A histidine on one of the target's helices stood out at this site, where a tyrosine and a leucine from the nanobody's framework met it in the starting model. The target was an ABM domain-containing protein from Marasmiaceae.

Target sequence: MATLPETIKYVKGKFILIATVTAKEGKADELQKHLAAVREVANSSQEPGTLTYRTARGFGEESNKFVVVEEYENPAVLAHHASSAQYLALKESGVAAEISIALFDEFQ

Starting nanobody: EVQLVESGGGLVQPGGSLRLSCTTSTSIFSDLNFGWYRQAPGKQRELVASIGMSGSTAYADSMKGRFTISRDNARNTVFLEMNNLTTEDTAVYYCNAMLIKPGLDVDQYWGQGTQVTVSS

Predicted complex (target, then binder):
Amino acid sequence: MATLPETIKYVKGKFILIATVTAKEGKADELQKHLAAVREVANSSQEPGTLTYRTARGFGEESNKFVVVEEYENPAVLAHHASSAQYLALKESGVAAEISIALFDEFQ
Amino acid sequence: EVQLVESGGGLVQPGGSLRLSCTTSTSIFSDLNFGWYRQAPGKQRELVASIGMSGSTAYADSMKGRFTISRDNARNTVFLEMNNLTTEDTAVYYCNAMLIKPGLDVDQYWGQGTQVTVSS
Repeated sequence: MATLPETIKYVKGKFILIATVTAKEGKADELQKHLAAVREVANSSQEPGTLTYRTARGFGEESNKFVVVEEYENPAVLAHHASSAQYLALKESGVAAEISIALFDEFQ
Repeated sequence: EVQLVESGGGLVQPGGSLRLSCTTSTSIFSDLNFGWYRQAPGKQRELVASIGMSGSTAYADSMKGRFTISRDNARNTVFLEMNNLTTEDTAVYYCNAMLIKPGLDVDQYWGQGTQVTVSS
């Protein structure tokens, strides 16, 4: 179950979101396929304001673990992203055992 | 329950301007994120502009510089100011309110839409 940090209330504009996802036993390849589908739509013209959406998979014994590096113009863009058919299909698939989310303000 | 009422659509000549409004009476207006979407005949609904709870905005590339989204929390109203309209802007425009909940569940509320027609 993913929990959006309460720090979302401090977001004023652009922000970085780091999601860490652990697949259920035997489900890592399926999770990868879902994440790839979400990445495709996130990087398309259907999601204006999604500035970064990159997916990565762990090595070796950590190959059931994934990270998603995301950047949004504002929380409305995140809401739009989280409403996509591909994202909802990932959630409905039930392939993730654990999801953590952290929010960051990029510094210069 | 969040109910959204759009207004301000109509017929306008190319190069003209329109201001769309989206009003609601919900007590949670300031907690909502908003977007204006549009759908032309035979096309998929597309996000035109979005505005977060804090007033920060994002625009589809083709709308940048022509459209401005804004919000007035005191009057529970979201606006879309559309300038330099072309016939390609002809569509039904929808107001969308989004409430992000734990687990990245998003409650969405949609207005009925307002027609914008750009024609000489």

That histidine was His80. Nearby, the binder's CDR2 lay along the target loops bearing Lys12 and Asn74, while CDR3 covered a hydrophobic patch around target Leu78. Numbering is sequential along each chain, without an antibody scheme. All structures and binding outcomes were computed, and none was measured. Each mutant was compared with the parent sequence, meaning the best design up to that point.

## Ser54Tyr

Ser54 in CDR2 rested against target Lys12 and hydrogen-bonded to its backbone. Replacing it with tyrosine left predicted binding about unchanged, and the parent sequence stayed. The ring lay against target Val11 and Lys12 and bonded to the Lys9 backbone instead, apparently an even trade.

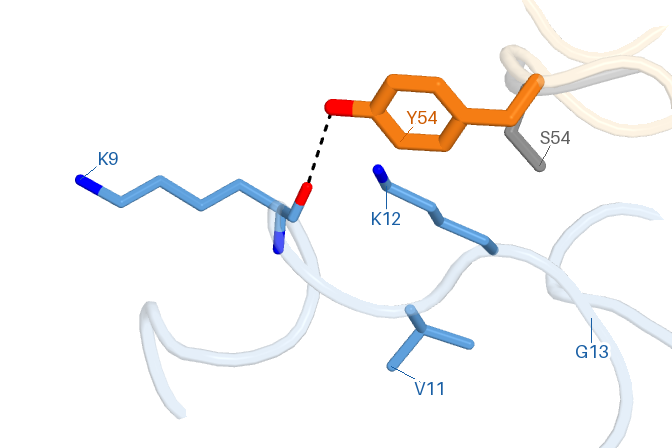
Ser54Tyr near target Lys9, Val11 and Lys12, with the old side chain gray, the new one orange and target residues blue. Each close-up shows one of several predicted models, with close polar atoms joined by dashes; the text counts only contacts that most of the models share.

## Ala58Phe and Gln108Lys

Ala58 in CDR2 touched target Glu73, and Gln108 in CDR3 hydrogen-bonded to target Ser83. The mutant came out far behind in the prediction. Phe58 reached target Pro48, Gly49 and Val77 as well, but binder Ala60 lost target Pro48, and Lys108 formed no hydrogen bond. Crowding or the missing bond could have been responsible.

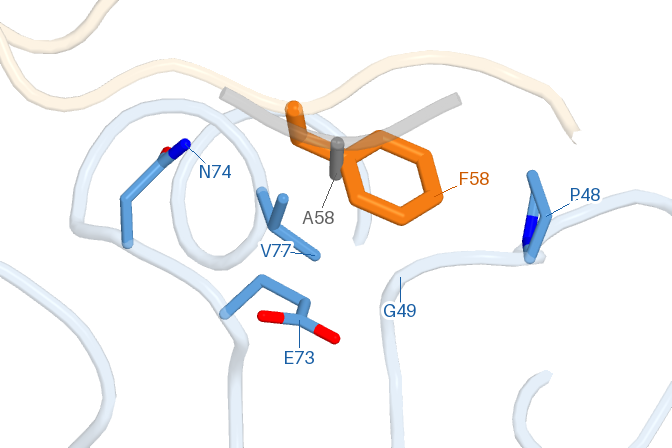
Ala58Phe beside target Pro48, Gly49, Glu73 and Val77.

## Met53Leu and Ser56Asn

In CDR2, Met53 had no consistent contact, while Ser56 hydrogen-bonded to the target's Lys12 backbone and Asn74. This pair was expected to help and became the parent sequence. Leu53 lay against target Lys12, adding a bond between their backbones. Asn56 kept the Asn74 link and bonded to both the backbone and side chain of target Glu73. An amide plausibly suited this polar loop, though neither edit was tested alone.

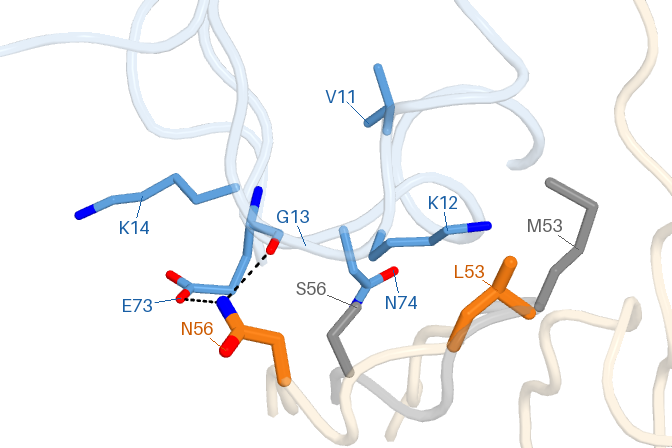
Ser56Asn and Met53Leu with target Lys12, Gly13, Glu73 and Asn74.

## Ile51Pro and Gly103Arg

Ile51 in CDR2 only grazed target Asn74 and Ala76, and Gly103 in CDR3 shared a backbone hydrogen bond with target Leu4. The mutant was a poorer predicted binder. Pro51 stayed peripheral, and the Arg103 backbone bonded to target Lys91 instead. Proline may have distorted the start of CDR2, as neighboring Ser50 lost its side-chain bond to target Asn74.

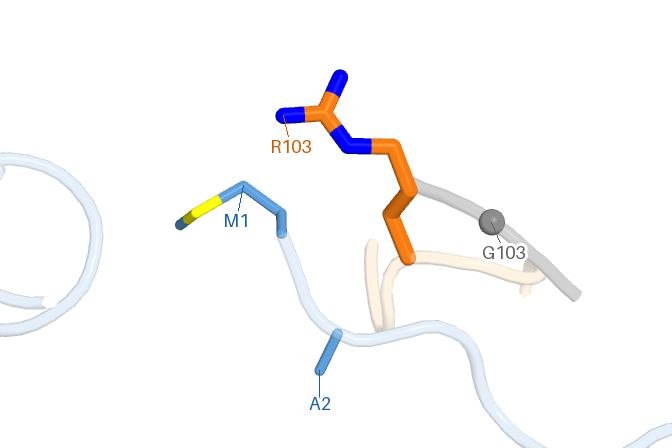
Gly103Arg near target Met1 and Ala2, with the old binder laid onto the new pose.

## Ala58Phe and Val106Phe

Ala58 sat against target Glu73, and Val106 in CDR3 against target Ala79. Together these edits were expected to hurt badly. The model could not place the binder reliably, so no new contacts could be read. Two rings may have been too bulky for spaces that small side chains had filled.

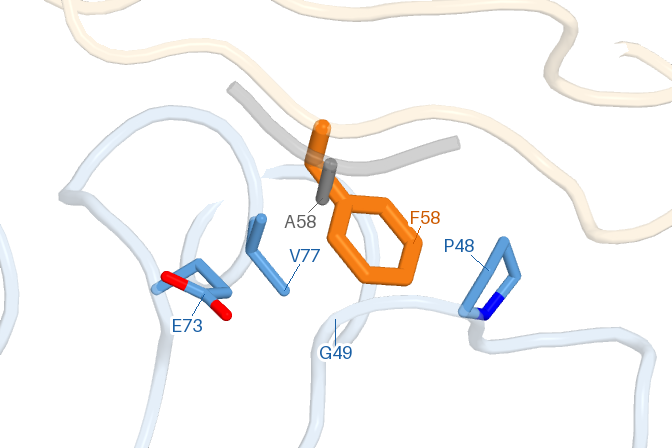
Ala58Phe with target Pro48, Gly49, Glu73 and Val77.

## Asn33Leu and Ser50Arg

Asn33 in CDR1 lay on target Pro75 and Ala76, and Ser50 in CDR2 hydrogen-bonded to target Asn74. The prediction put this mutant far behind. Leu33 touched only Ala76, Arg50 bonded to that residue's backbone, and binder Leu53 came away from target Lys12. The long arginine may have pushed CDR2 out of position.

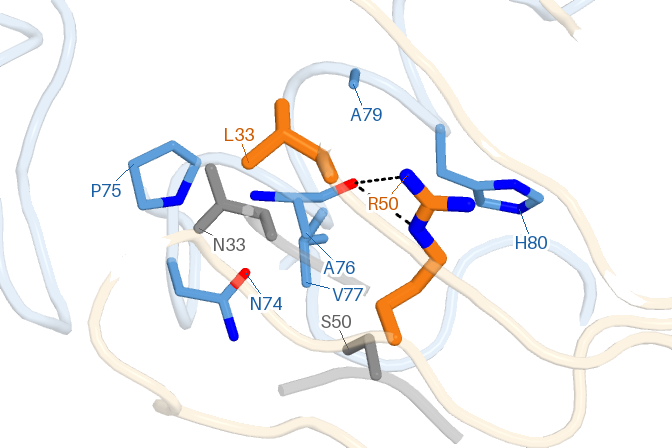
Ser50Arg and Asn33Leu around target Asn74, Pro75 and Ala76.

## Tyr59Trp

Tyr59 in CDR2 made only glancing contact with target Pro48. Tryptophan here gave a much poorer predicted binder. It touched Pro48 just as lightly, so the contacts did not explain the drop.

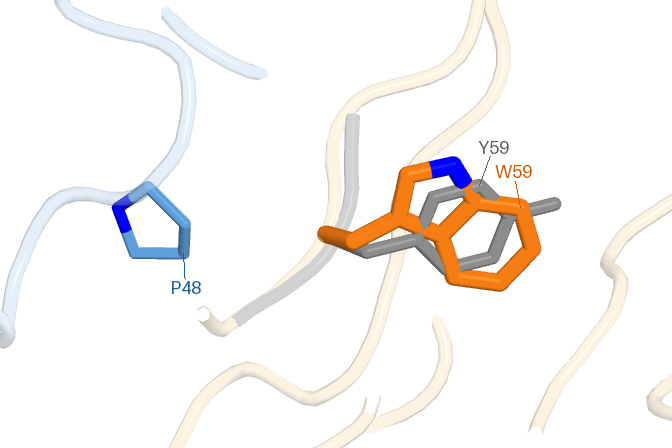
Tyr59Trp beside target Pro48.

## Gly52Leu and Met98Trp

Gly52 in CDR2 brushed target Lys12 and Asn74, while Met98 in CDR3 rested on target Ala76 and Ala79. The mutant fell far behind in the prediction. No dependable binding arrangement emerged, perhaps because both edits added bulk close to the target's surface.

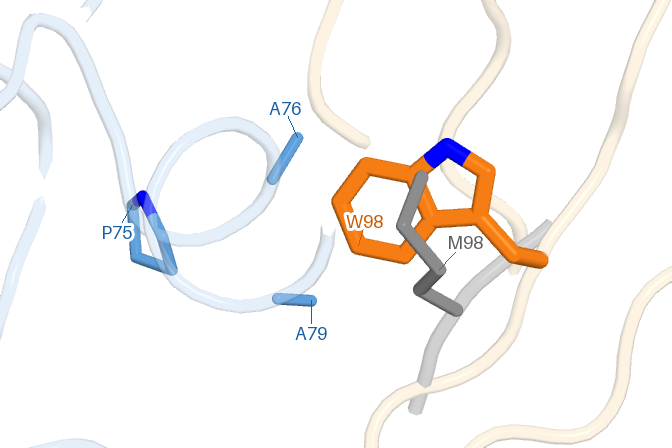
Met98Trp with target Pro75, Ala76 and Ala79.

## Asn33Leu and Gly103Leu

Asn33 touched target Pro75 and Ala76, and Gly103 bonded to the target's Leu4 backbone. Predicted binding held roughly level, leaving the parent sequence in place. Leu33 kept both contacts, and the Leu103 backbone bonded to target Lys91. Gains in CDR3 seemed to offset losses in CDR2. This tolerance of Leu33 also cast suspicion on Arg50 in the earlier pair.

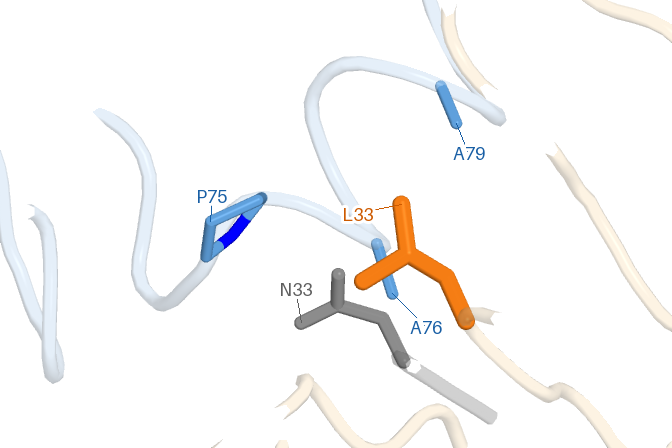
Asn33Leu against target Pro75, Ala76 and Ala79.

## Asn33Pro

Asn33 again started on target Pro75 and Ala76. Proline came out ahead in the prediction and was carried forward. It touched the same residues, while binder Asp105 regained a salt bridge with target Lys91 and Gln108 its bond to target Ser83. A compact nonpolar side chain probably suited this greasy spot better than an amide.

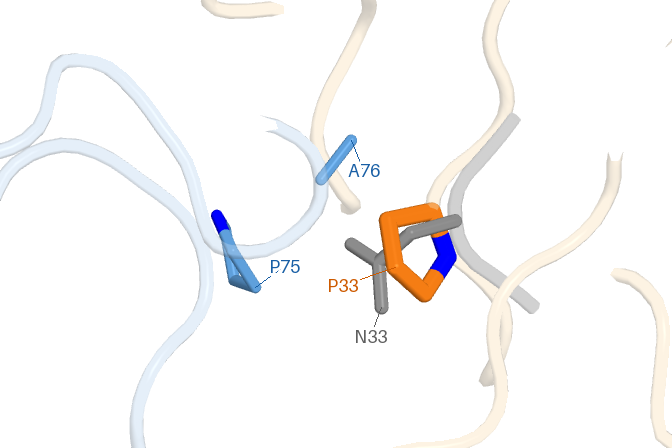
Asn33Pro against target Pro75 and Ala76.

## Leu53Tyr

Leu53 lay along target Lys12, their backbones hydrogen-bonded. Tyrosine was expected neither to help nor to hurt, and was not kept. It moved onto target Pro75, and fuller packing by binder Leu104 may have compensated for the hydrogen bonds CDR2 lost.

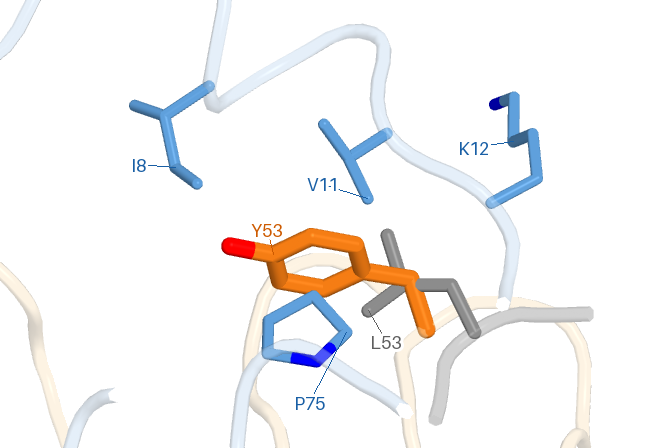
Leu53Tyr among target Ile8, Val11, Lys12 and Pro75.

## Pro102Glu

Pro102 in CDR3 touched target Glu6 and Ile8. The mutant was about even in the prediction, so the parent sequence stood. Glu102 hydrogen-bonded to the target's Leu4 backbone, apparently making up for the lost packing.

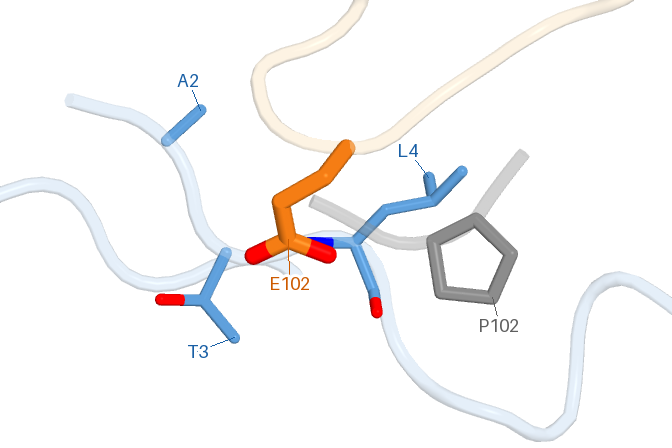
Pro102Glu near target Ala2, Thr3 and Leu4, with the old binder laid onto the new pose.

## Gly52Leu and Gly103Asp

Gly52 skimmed target Lys12, Asn74 and Pro75, and Gly103 bonded to the target's Leu4 backbone. The result was a far poorer predicted binder. The Asp103 backbone bonded to target Lys91. Leu52 pressed on target Asn74, Pro75 and Ala76, while binder Ser50 and Leu53 lost their hydrogen bonds. Leucine may have wedged the surfaces apart where glycine let them approach.

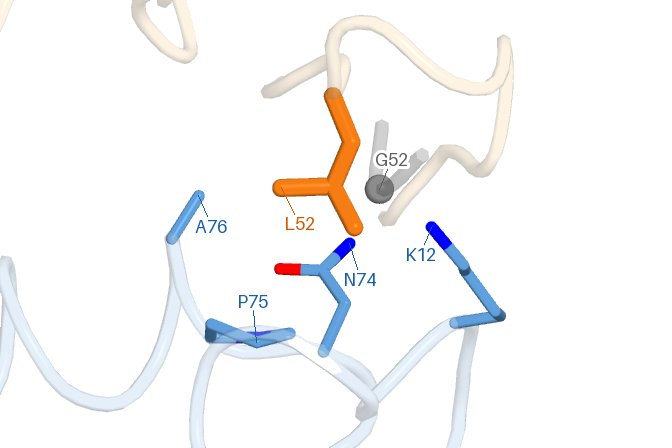
Gly52Leu with target Lys12, Asn74, Pro75 and Ala76.

## Gly52Val and Asn56Asp

Gly52 lay just within reach of the target, and Asn56 hydrogen-bonded to target Glu73 and Asn74. These edits were expected to hurt severely. Val52 met target Asn74 and Ala76, and Asp56 kept only its contact with target Gly13. Aspartate lacks asparagine's side-chain hydrogen-bond donor and could repel Glu73, though crowding at position 52 was also plausible.

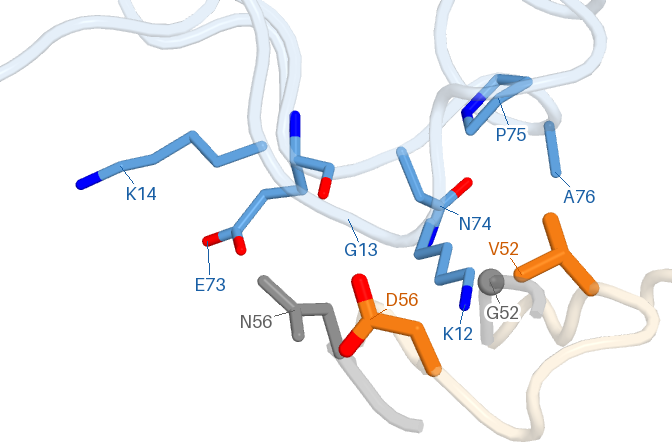
Asn56Asp and Gly52Val near target Gly13, Glu73, Asn74 and Ala76.

## Pro33Leu and Pro102Glu

Pro33 rested on target Pro75 and Ala76, and Pro102 on target Glu6 and Ile8. This mutant was a better predicted binder and took over as the parent sequence. Leu33 kept both contacts, while Glu102 touched target Thr3 and Pro5 and bonded to the Leu4 backbone. Binder Leu53 shifted from target Lys12 to Ile8 and Lys9, and binder Asp31 formed a salt bridge with that Lys9. Since Pro102Glu alone had been neutral, the gain probably needed Leu33, perhaps in combination with it.

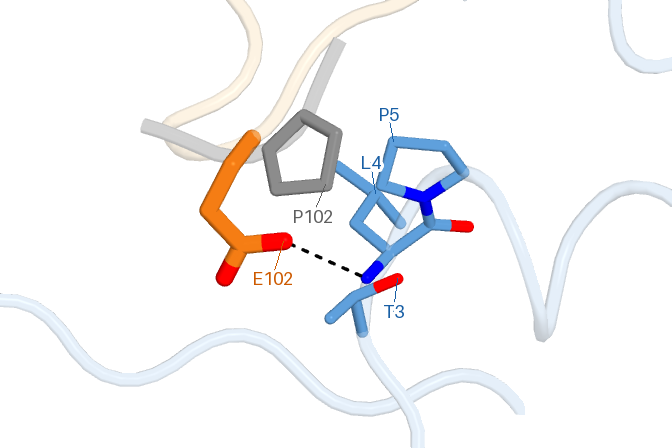
Pro102Glu with target Thr3, Leu4 and Pro5, the old binder laid onto the new pose.

## Glu102Gln and Leu104Gln

Glu102 bonded to the target's Leu4 backbone, and Leu104 in CDR3 nestled among target Leu4, Leu78, Ala82, Tyr87 and Ile101. The mutant landed far behind in the prediction. Gln102 touched target Glu6, and Gln104 merely brushed target Met1. Losing a hydrophobic anchor was the likeliest cause, although the edits were not separated.

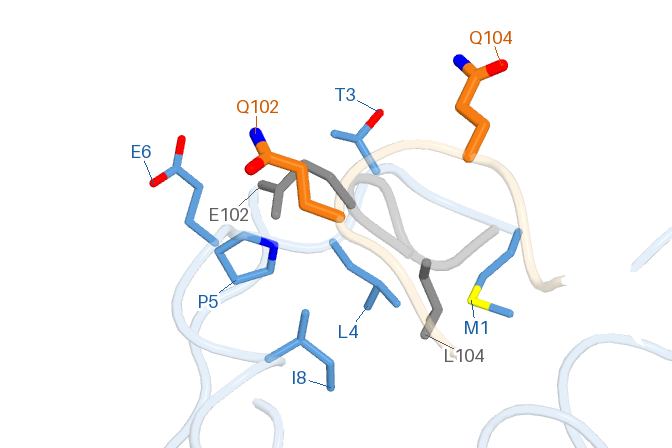
Leu104Gln and Glu102Gln near target Met1, Leu4 and Glu6, with the old binder laid onto the new pose.

## Leu33Tyr

Leu33 covered target Pro75 and Ala76. Tyrosine was expected to hurt greatly. It reached the same pair, but binder Asp31 lost its salt bridge and Ser50 its hydrogen bond. The ring was probably too large for a spot that accepted proline and leucine.

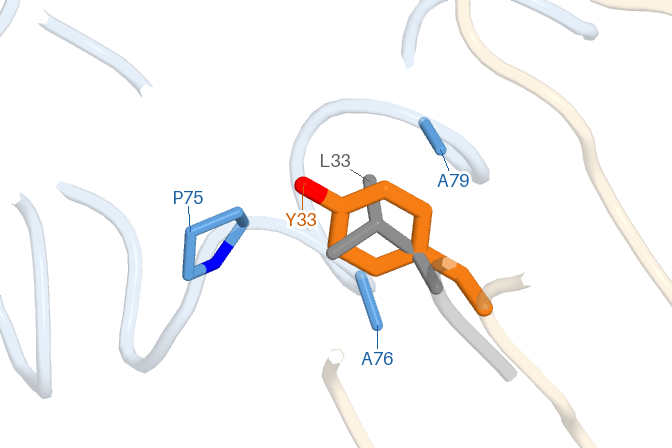
Leu33Tyr against target Pro75, Ala76 and Ala79.

## Ser50Trp and Lys101Asn

Ser50 hydrogen-bonded to target Asn74, while binder Lys101 in CDR3 hardly reached target Leu4 and Pro5. This pair made a much poorer predicted binder. Asn101 remained marginal, and Trp50 traded the bond for contact with target Pro48, Ala76 and His80. Like arginine before it, tryptophan seemed too big here.

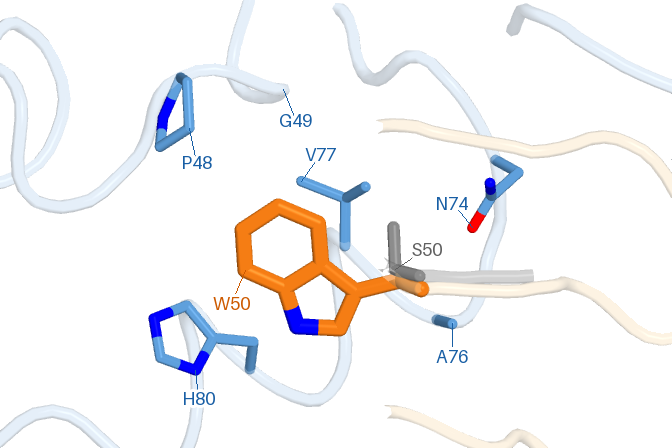
Ser50Trp among target Pro48, Asn74, Ala76 and His80.

## Ile51Leu and Ala58Tyr

Ile51 lightly touched target Asn74 and Ala76, and Ala58 sat against target Glu73. The prediction placed the mutant far behind. Leu51 had no lasting contact, Tyr58 lay on target Asn74, and framework Leu47 lost target Pro48 and His80. As with phenylalanine, a ring at position 58 may have displaced the binder, though it was never tested alone.

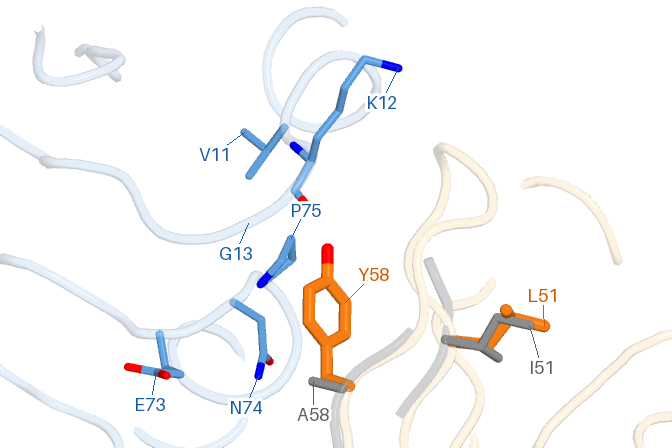
Ala58Tyr and Ile51Leu near target Glu73, Asn74 and Pro75, with the old binder laid onto the new pose.

## What the target wants from a binder

The best design carried Asn33Leu, Met53Leu, Ser56Asn and Pro102Glu. It was a far better predicted binder than the start, with a confidently modelled interface.

Final nanobody: EVQLVESGGGLVQPGGSLRLSCTTSTSIFSDLLFGWYRQAPGKQRELVASIGLSGNTAYADSMKGRFTISRDNARNTVFLEMNNLTTEDTAVYYCNAMLIKEGLDVDQYWGQGTQVTVSS

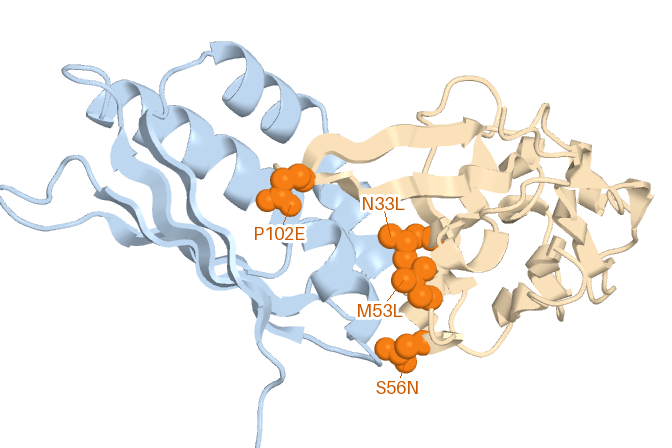
The whole final complex, with the target pale blue, the binder pale orange and side chains that differ from the start as orange spheres.

The predictions favored hydrophobic CDR3 side chains, with Leu104 and Ile100 on the patch around target Leu4 and Leu78, and Met98 and Val106 over target Ala79. Binder position 33 did best with leucine or proline against target Pro75 and Ala76. In CDR2, they favored Ser50 and Asn56 bonding to the target's Glu73–Asn74 loop, with small Gly52 and Ala58 leaving room. Framework Tyr37 and Leu47 on target His80, and the salt bridges from Asp31 and Asp105 to target Lys9 and Lys91, completed the modelled interface but were never edited.

Binder positions 53, 54 and 102 tolerated the alternatives tried. Single edits argued against tyrosine at 33 and tryptophan at 59. Paired edits, less conclusively, argued against bulk at 50, 52 and 58, an acid at 56, and a polar side chain at 104.